# Side-chain swaps in a minibinder against a Streptomycetaceae secreted protein

The target was a secreted protein from Streptomycetaceae, or possibly one domain of it. The site lay along a helix near the C-terminus and the short tail beyond it, where hydrophobic side chains sat among charged and polar ones.

Target sequence: MTGEGSAPGAPAAGTPEAGGFAVDARDGRVGRVVGRSGPNVRLRPPGGGPEWECPSEAVRPASRGVVLRARVAEANRESQLPR

Starting minibinder, 94 residues: GPREEAQEIIMELLEEALDLLLELIRLIRNGANPKEAARLKSKLFSSIEKVTSRFRKSPPDAEFDTEFVEEFQQNFKNAAGNYEKKIEELQKAQ

Here is the predicted structure of the unmutated complex.
């Protein structure tokens, strides 16, 4: 039982890495992971607005299409910001 | 299958277009060479045309959201248009 069966810690399912996008399963909001605070993950909306906290158990990975849509929203917002 | 393959191709084209858009945004924000910014804008519009052409040629897919593809294309055109003025200003400063 010793050995390789205890592989280095895999990330918890449904908890994306910091800097990636996640879905808040409670209401379907999509946000970029910008930090963690105890049992919560802090998410930033890609189109702007206030960050919010989501319990880790409600955080879901974002699908490829969801990530792409979110990245487009961030880019579009950045293209409209003043210098 | 063929539907999954078509979806994969469209997603790859959309990701490529997004990478070009982000590169353009960063180039302009960093005090860009106007010729490089114009080149990236041209590549970005070409990428958007590839997405449009591929989408028209693909059979409708129940898993594709037509509104998503249209929104993606419109967002790219808006972003590219917003930078068009900045690119022209950089070229005139030479």
């Amino acid at each position: 039982m010793t050995g390789e069966g205890s592989a280095p810690g895999a990330p918890a399912a449904g908890t994306p890495e910091a800097g990636g996008f996640a879905v808040d399963a409670r209401d379907g909001r999509v946000g970029r992971v910008v930090g963690r605070s105890g049992p919560n993950v802090r998410l930033r909306p890609p189109g702007g607005g206030p960050e919010w906290e989501c319990p880790s158990e409600a955080v879901r990975p974002a699908s490829r299409g969801v990530v792409l849509r979110a990245r487009v929203a961030e880019a579009n917002r950045e293209s409209q910001l003043p210098r | 299958g063929p539907r999954e393959e078509a979806q994969e191709i469209i997603m790859e084209l959309l990701e490529e277009a997004l990478d070009l858009l982000l590169e353009l945004i960063r180039l302009i924000r960093n005090g860009a060479n106007p010729k490089e910014a114009a080149r990236l804008k041209s590549k970005l519009f070409s990428s958007i045309e590839k997405v449009t052409s591929r989408f028209r040629k693909s059979p409708p897919d129940a898993e594709f959201d037509t509104e998503f593809v249209e929104e993606f294309q419109q967002n790219f055109k808006n972003a590219a248009g917003n930078y068009e003025k900045k690119i022209e200003e950089l070229q005139k400063a030479q």

All structures and binding effects described here were computed and would need to be confirmed by experiment.

The starting binder met the target with helices 1 and 3. Its Met11, Leu14, Leu18, Phe68 and Phe72 covered target Leu68 and Val72, while its acidic residues paired with target Arg64, Arg69 and Arg71. Each step made one swap in the reference, the best design up to that point, and only predicted improvements were carried forward.

## Helix 3 and the binder's periphery

Step 1 made N75K in helix 3, where Asn75 rested against target Val72. Assessed against the target, the variant showed essentially no change in predicted affinity and was not kept. Lysine lay against the same valine, suggesting that this contact did not require an amide.

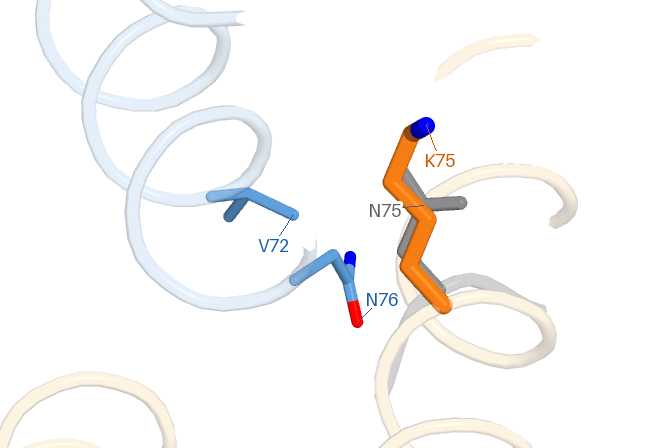
N75K beside target Val72 and Asn76, with the old side chain in gray, the new one in orange and target residues in blue. Dashes in these pictures mark polar contacts in a single prediction; the text goes by what most predictions agree on, which may be fewer bonds.

Step 2 built K57A from the reference, shortening a helix 2 lysine that had no lasting contact with the target. The variant was predicted to be neither a stronger nor a weaker binder. Alanine also stayed clear of the target, so the position probably mattered little to recognition.

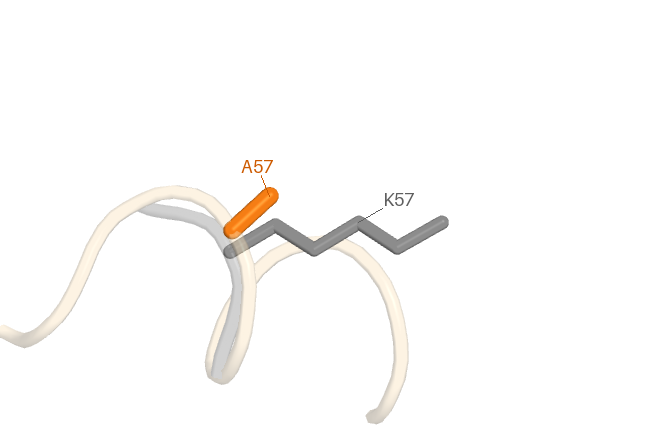
K57A, with the old binder overlaid on the new pose and no target residue near enough to draw.

In step 3, E12R reversed the charge of a helix 1 residue that only grazed target Arg64. The swap left modelled binding about as it was. The new arginine was equally peripheral, which may explain why the like charges carried no evident cost.

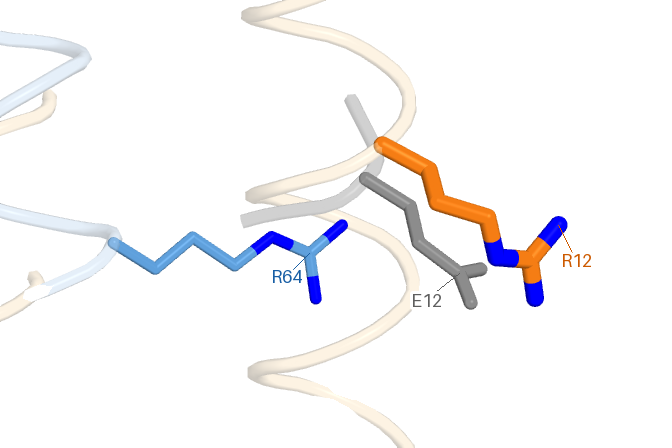
E12R and target Arg64.

Step 4, N82Q, lengthened a helix 3 amide in faint contact with target Ser79 and Gln80. It brought no appreciable change in computed affinity. Glutamine touched those residues just as lightly, and a new hydrogen bond from binder Arg29 to the backbone of target Arg83 gave no net advantage.

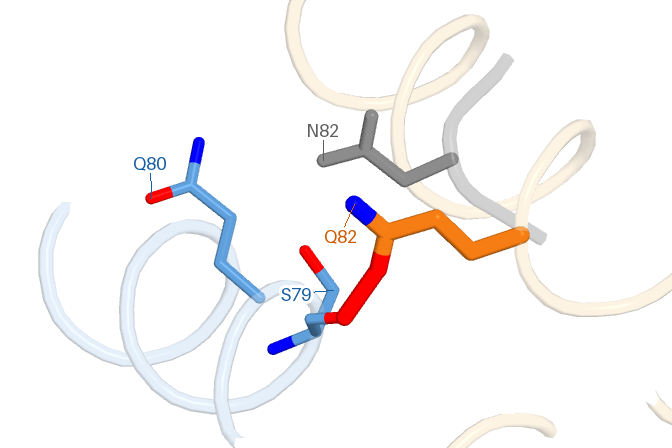
N82Q with target Ser79 and Gln80.

Step 5 introduced A79Y in helix 3, where Ala79 brushed target Asn76 and Ser79. The variant was expected to bind about as well as the reference. Tyrosine packed more fully against both residues, so this pose apparently had room for a ring but gained little from it.

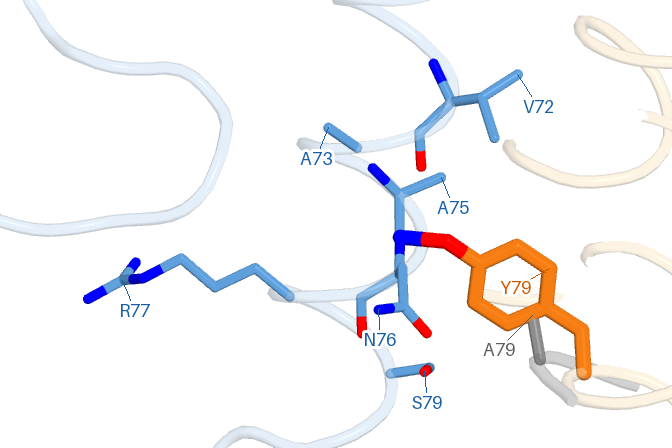
A79Y among target Val72, Ala75, Asn76 and Ser79.

Step 6, N75G, removed the helix 3 side chain that lay on target Val72. Predicted binding stayed much the same, and the starting design remained the reference. Glycine scarcely reached target Val72 and Asn76, and binder Leu18, Asp19 and Arg29 lost their contacts with target Val72, Arg71 and Glu78, respectively. The contacts did not explain why these losses were tolerated.

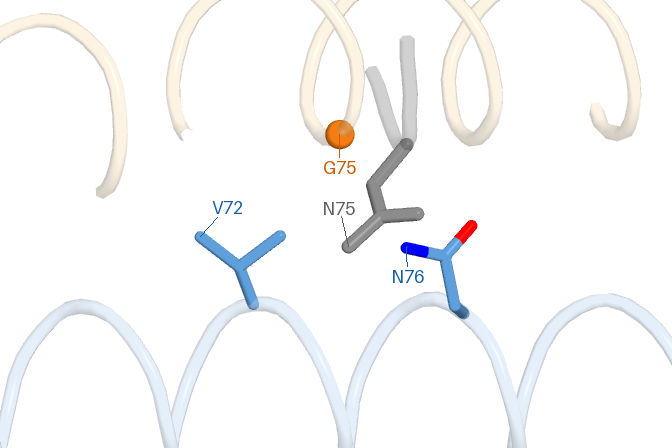
N75G with target Val72 and Asn76.

## The polar end of the target helix

Step 7 made I25K in helix 1, where Ile25 packed against target Ala75. The variant showed a gain in predicted affinity and became the reference. Lys25 formed a salt bridge with target Glu78, whose backbone no longer bonded to binder Arg29. On helix 3, Asn75 and Asn78 gained hydrogen bonds to target Asn76, and Asn78 also packed against it. A long, positive side chain probably suited the nearby acid better than isoleucine did, although the closer fit of helix 3 may also have contributed.

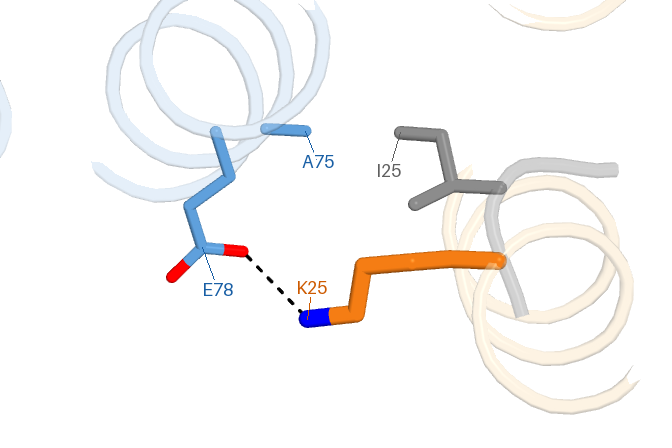
I25K with target Ala75 and Glu78.

Step 8 built N82H from this reference, in which Asn82 of helix 3 now packed against target Ser79 and hydrogen-bonded to it. The variant was the weaker binder in the prediction and was dropped. Histidine stayed against the serine and bonded to its backbone, and binder Lys25 added packing on target Glu78. However, binder Asn78 let go of target Asn76, and Leu18 of target Val72, suggesting that the ring fitted at the expense of other contacts.

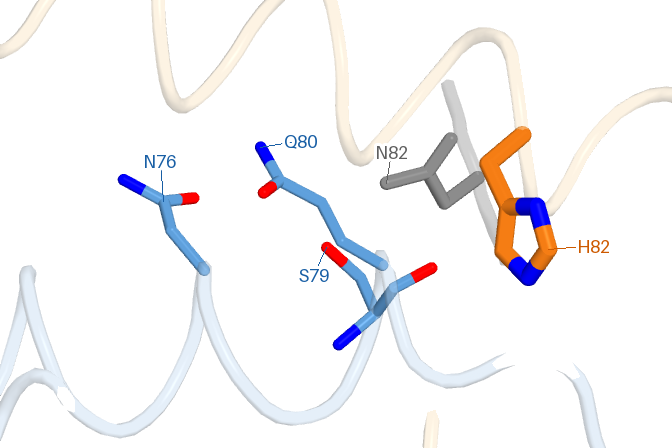
N82H with target Asn76, Ser79 and Gln80.

In step 9, N82W replaced the same partner of target Ser79. The swap greatly weakened predicted binding. Tryptophan found no stable contact, binder Asn75 and Asn78 lost interactions with target Asn76, and binder Lys86 lost its hydrogen bond to the backbone of target Ser79. The indole was probably too bulky for this polar network. Only glutamine, another amide, had been tolerated here, and that was before the network formed.

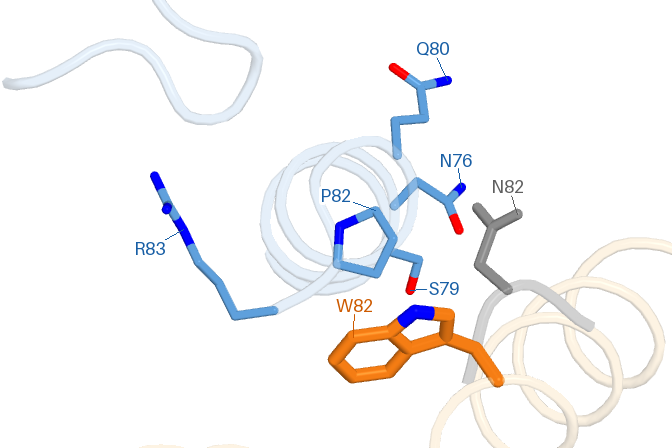
N82W with target Asn76, Ser79, Gln80, Pro82 and Arg83.

Step 10 made A79T in helix 3, where alanine lightly touched target Ala75, Asn76 and Ser79. The result was a loss in computed affinity, so alanine stayed. Threonine hydrogen-bonded to target Ser79, but binder Asn78 lost its hold on target Asn76. The new bond apparently did not repay that loss.

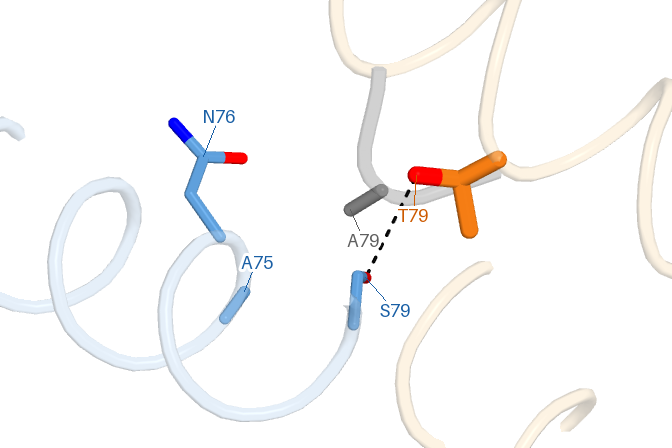
A79T with target Ala75, Asn76 and Ser79.

## The start of helix 1 and the middle of helix 3

Step 11 built E5R from the reference, changing a glutamate early in helix 1 that had no persistent target contact. The variant was predicted to be the stronger binder and became the reference, carrying both I25K and E5R. Arg5 made no lasting contact either, so the interface offered no direct explanation.

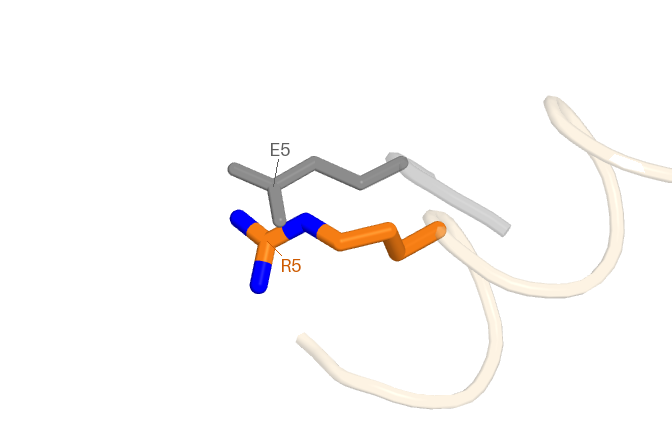
E5R, with no target residue close enough to be shown.

Step 12 tried A79T in the new reference, where Ala79 packed against target Asn76. The swap weakened modelled binding and was discarded. Threonine lay against target Ala75 and Asn76 and hydrogen-bonded to the latter, but binder Leu18 parted from target Val72, and the binder's loop residue Glu63 from target Gly65. The branched side chain may have shifted the target helix enough to loosen distant contacts.

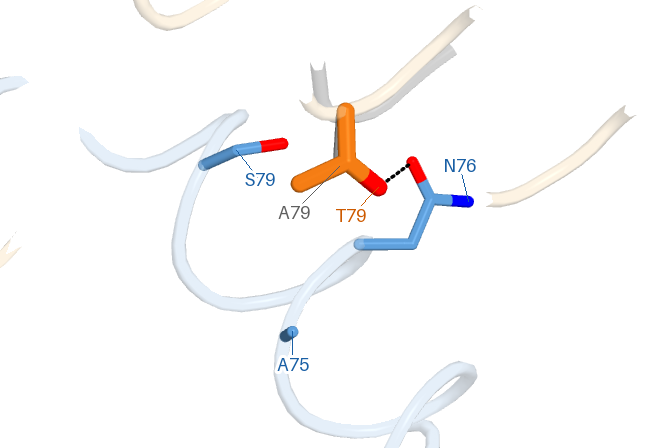
A79T beside target Ala75, Asn76 and Ser79.

Step 13, E12A, trimmed the helix 1 glutamate at the fringe of target Arg64. Predicted affinity was about the same, and the reference was retained. Alanine still skimmed the arginine, while binder Glu63 lost its packing on target Gly65. Together with E12R, this suggested that charge at position 12 mattered little.

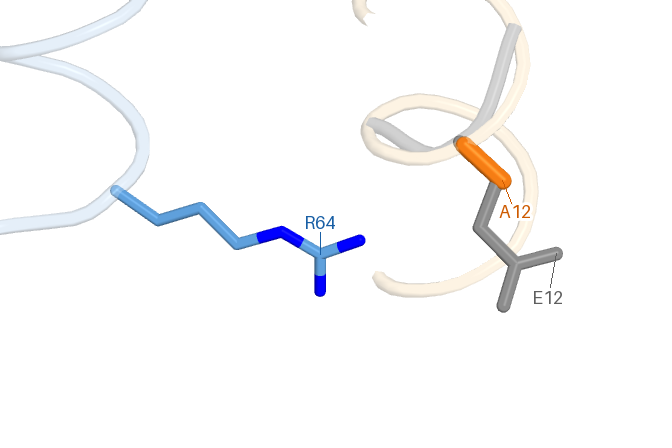
E12A and target Arg64.

Step 14 built A79E from the reference, placing an acid where the helix 3 alanine met target Asn76. The variant was by far the weaker binder in the model. Glutamate instead packed against target Ser79 and hydrogen-bonded to it. Binder Phe68 gained contact with target Leu68, but binder Met11, Leu18 and Glu63 lost interactions with target Arg64, Val72 and Gly65, respectively. Accommodating a long polar side chain seemed to disturb the fit along the helix.

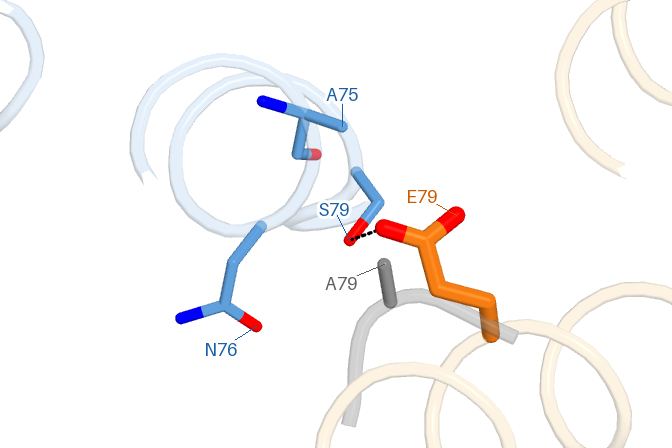
A79E with target Ala75, Asn76 and Ser79.

In step 15, A79Q put a neutral amide in place of the same alanine against target Asn76. This sharply weakened predicted binding, and alanine again stayed. Glutamine leaned on target Ser79. Binder Glu15 and Phe68 gained packing on target Arg64 and Leu68, but packing on target Gly65, Arg69 and Val72 was lost. Charge alone was therefore unlikely to explain A79E. Nor was size a complete explanation, since tyrosine had been tolerated in the starting design; the position may have become more restrictive once helix 3 engaged target Asn76.

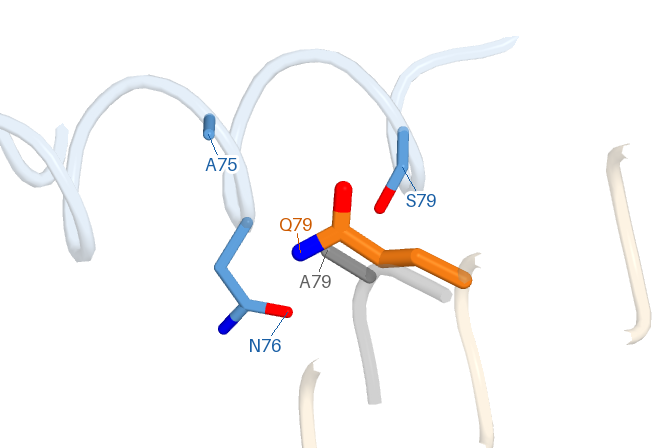
A79Q with target Ala75, Asn76 and Ser79.

## The end of helix 3 and the target's tail

Step 16 made L90I near the end of helix 3, where Leu90 had no regular contact with the target. The variant showed a gain in computed affinity and became the reference, adding L90I to E5R and I25K. Isoleucine did not engage the target either. An effect on the binder's own packing was possible, but the contacts left the gain unexplained.

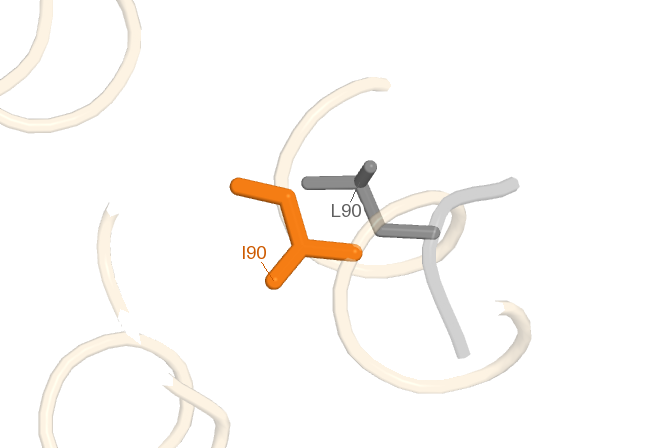
L90I, with no target residue within drawing range.

Step 17 built K86L from that reference, replacing a helix 3 lysine that hydrogen-bonded to the backbone of target Ser79, Leu81 and Arg83. The variant was predicted to be a much weaker binder and was rejected. Leucine, whose side chain cannot donate hydrogen bonds, made no sustained contact. The lysine's amino group had probably anchored the target's tail through its exposed carbonyl oxygens.

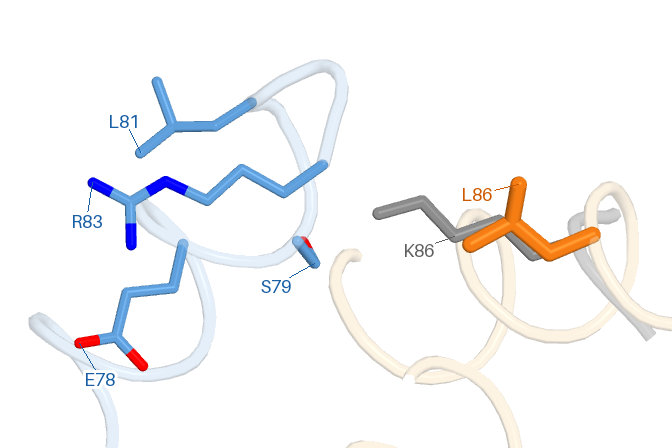
K86L with target Glu78, Ser79, Leu81 and Arg83.

## Helix 1 and the target's arginines

In step 18, M11E changed a helix 1 methionine that lay across target Arg64 and Leu68. The swap weakened computed binding and was not kept. Glutamate still packed against both and formed a salt bridge with Arg64, but binder Glu8 lost its own bridge to that arginine. The likely net effect was to exchange one ion pair for another while making the cover over target Leu68 less hydrophobic. New contacts from binder Glu63 to the backbone of target Val66, and from binder Phe64 to target Gly65, did not compensate.

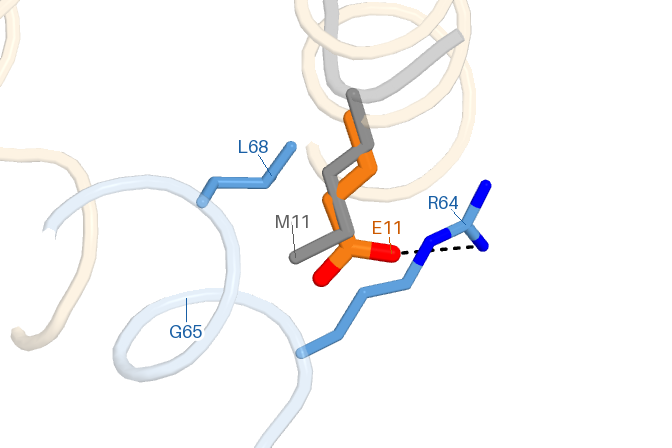
M11E with target Arg64, Gly65 and Leu68.

Step 19 made D19S in helix 1, where Asp19 formed a salt bridge with target Arg71. The variant showed a large loss in predicted affinity and was set aside. Serine held no contact with the target, and the bridge from binder Glu8 to target Arg64 also disappeared. The aspartate's charge probably helped to position helix 1 as a whole.

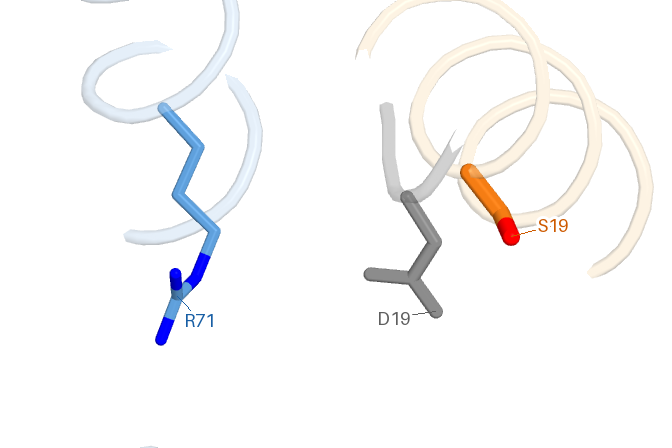
D19S and target Arg71.

## The interface as a whole

The best design was the reference established in step 16. It carried E5R, I25K and L90I and was predicted to bind far better than the starting design, with a confidently modelled interface.

Final sequence: GPRERAQEIIMELLEEALDLLLELKRLIRNGANPKEAARLKSKLFSSIEKVTSRFRKSPPDAEFDTEFVEEFQQNFKNAAGNYEKKIEEIQKAQ

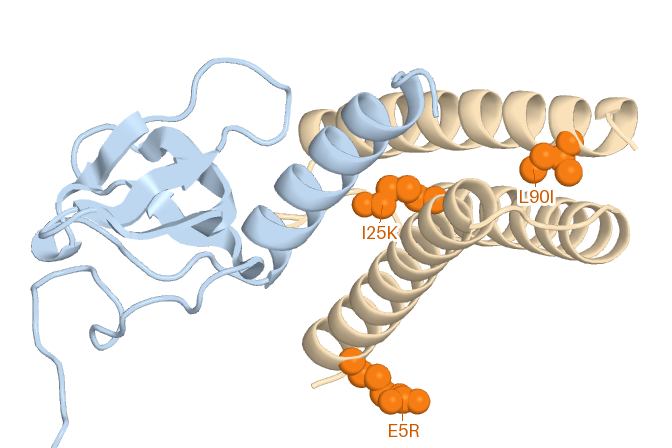
The final complex, with the target in pale blue, the binder in pale orange and side chains that differ from the start as orange spheres.

The predictions favored a hydrophobic center flanked by complementary charges. Binder Met11, Leu14, Leu18 and Phe72 covered target Leu68 and Val72, and binder Phe68 lay against target Arg69. The binder's acids met the target's arginines: Glu8 and Glu15 paired with Arg64, Asp19 with Arg71, and Glu71 with Arg69. Binder Lys25 supplied the positive charge for target Glu78. Of these positions, only 11, 19 and 25 were tested directly.

Along helix 3, the predictions favored compact side chains: asparagines at 75, 78 and 82 bonded to target Asn76 and Ser79, with alanine at 79 among them. Binder Tyr83 packed against target Ser79, and Lys86 held the backbone of the tail. Arg5 and Ile90 were preferred without direct contact, whereas positions 12 and 57 tolerated the swaps tried, as did 75 in the starting design.

The models disfavored removing the acid at 19 or the hydrogen-bond donor at 86, placing an acid at 11 and, once the polar network had formed, placing rings at 82 or larger polar residues at 79. A new local hydrogen bond or salt bridge repeatedly failed to improve predicted binding when established contacts were lost elsewhere.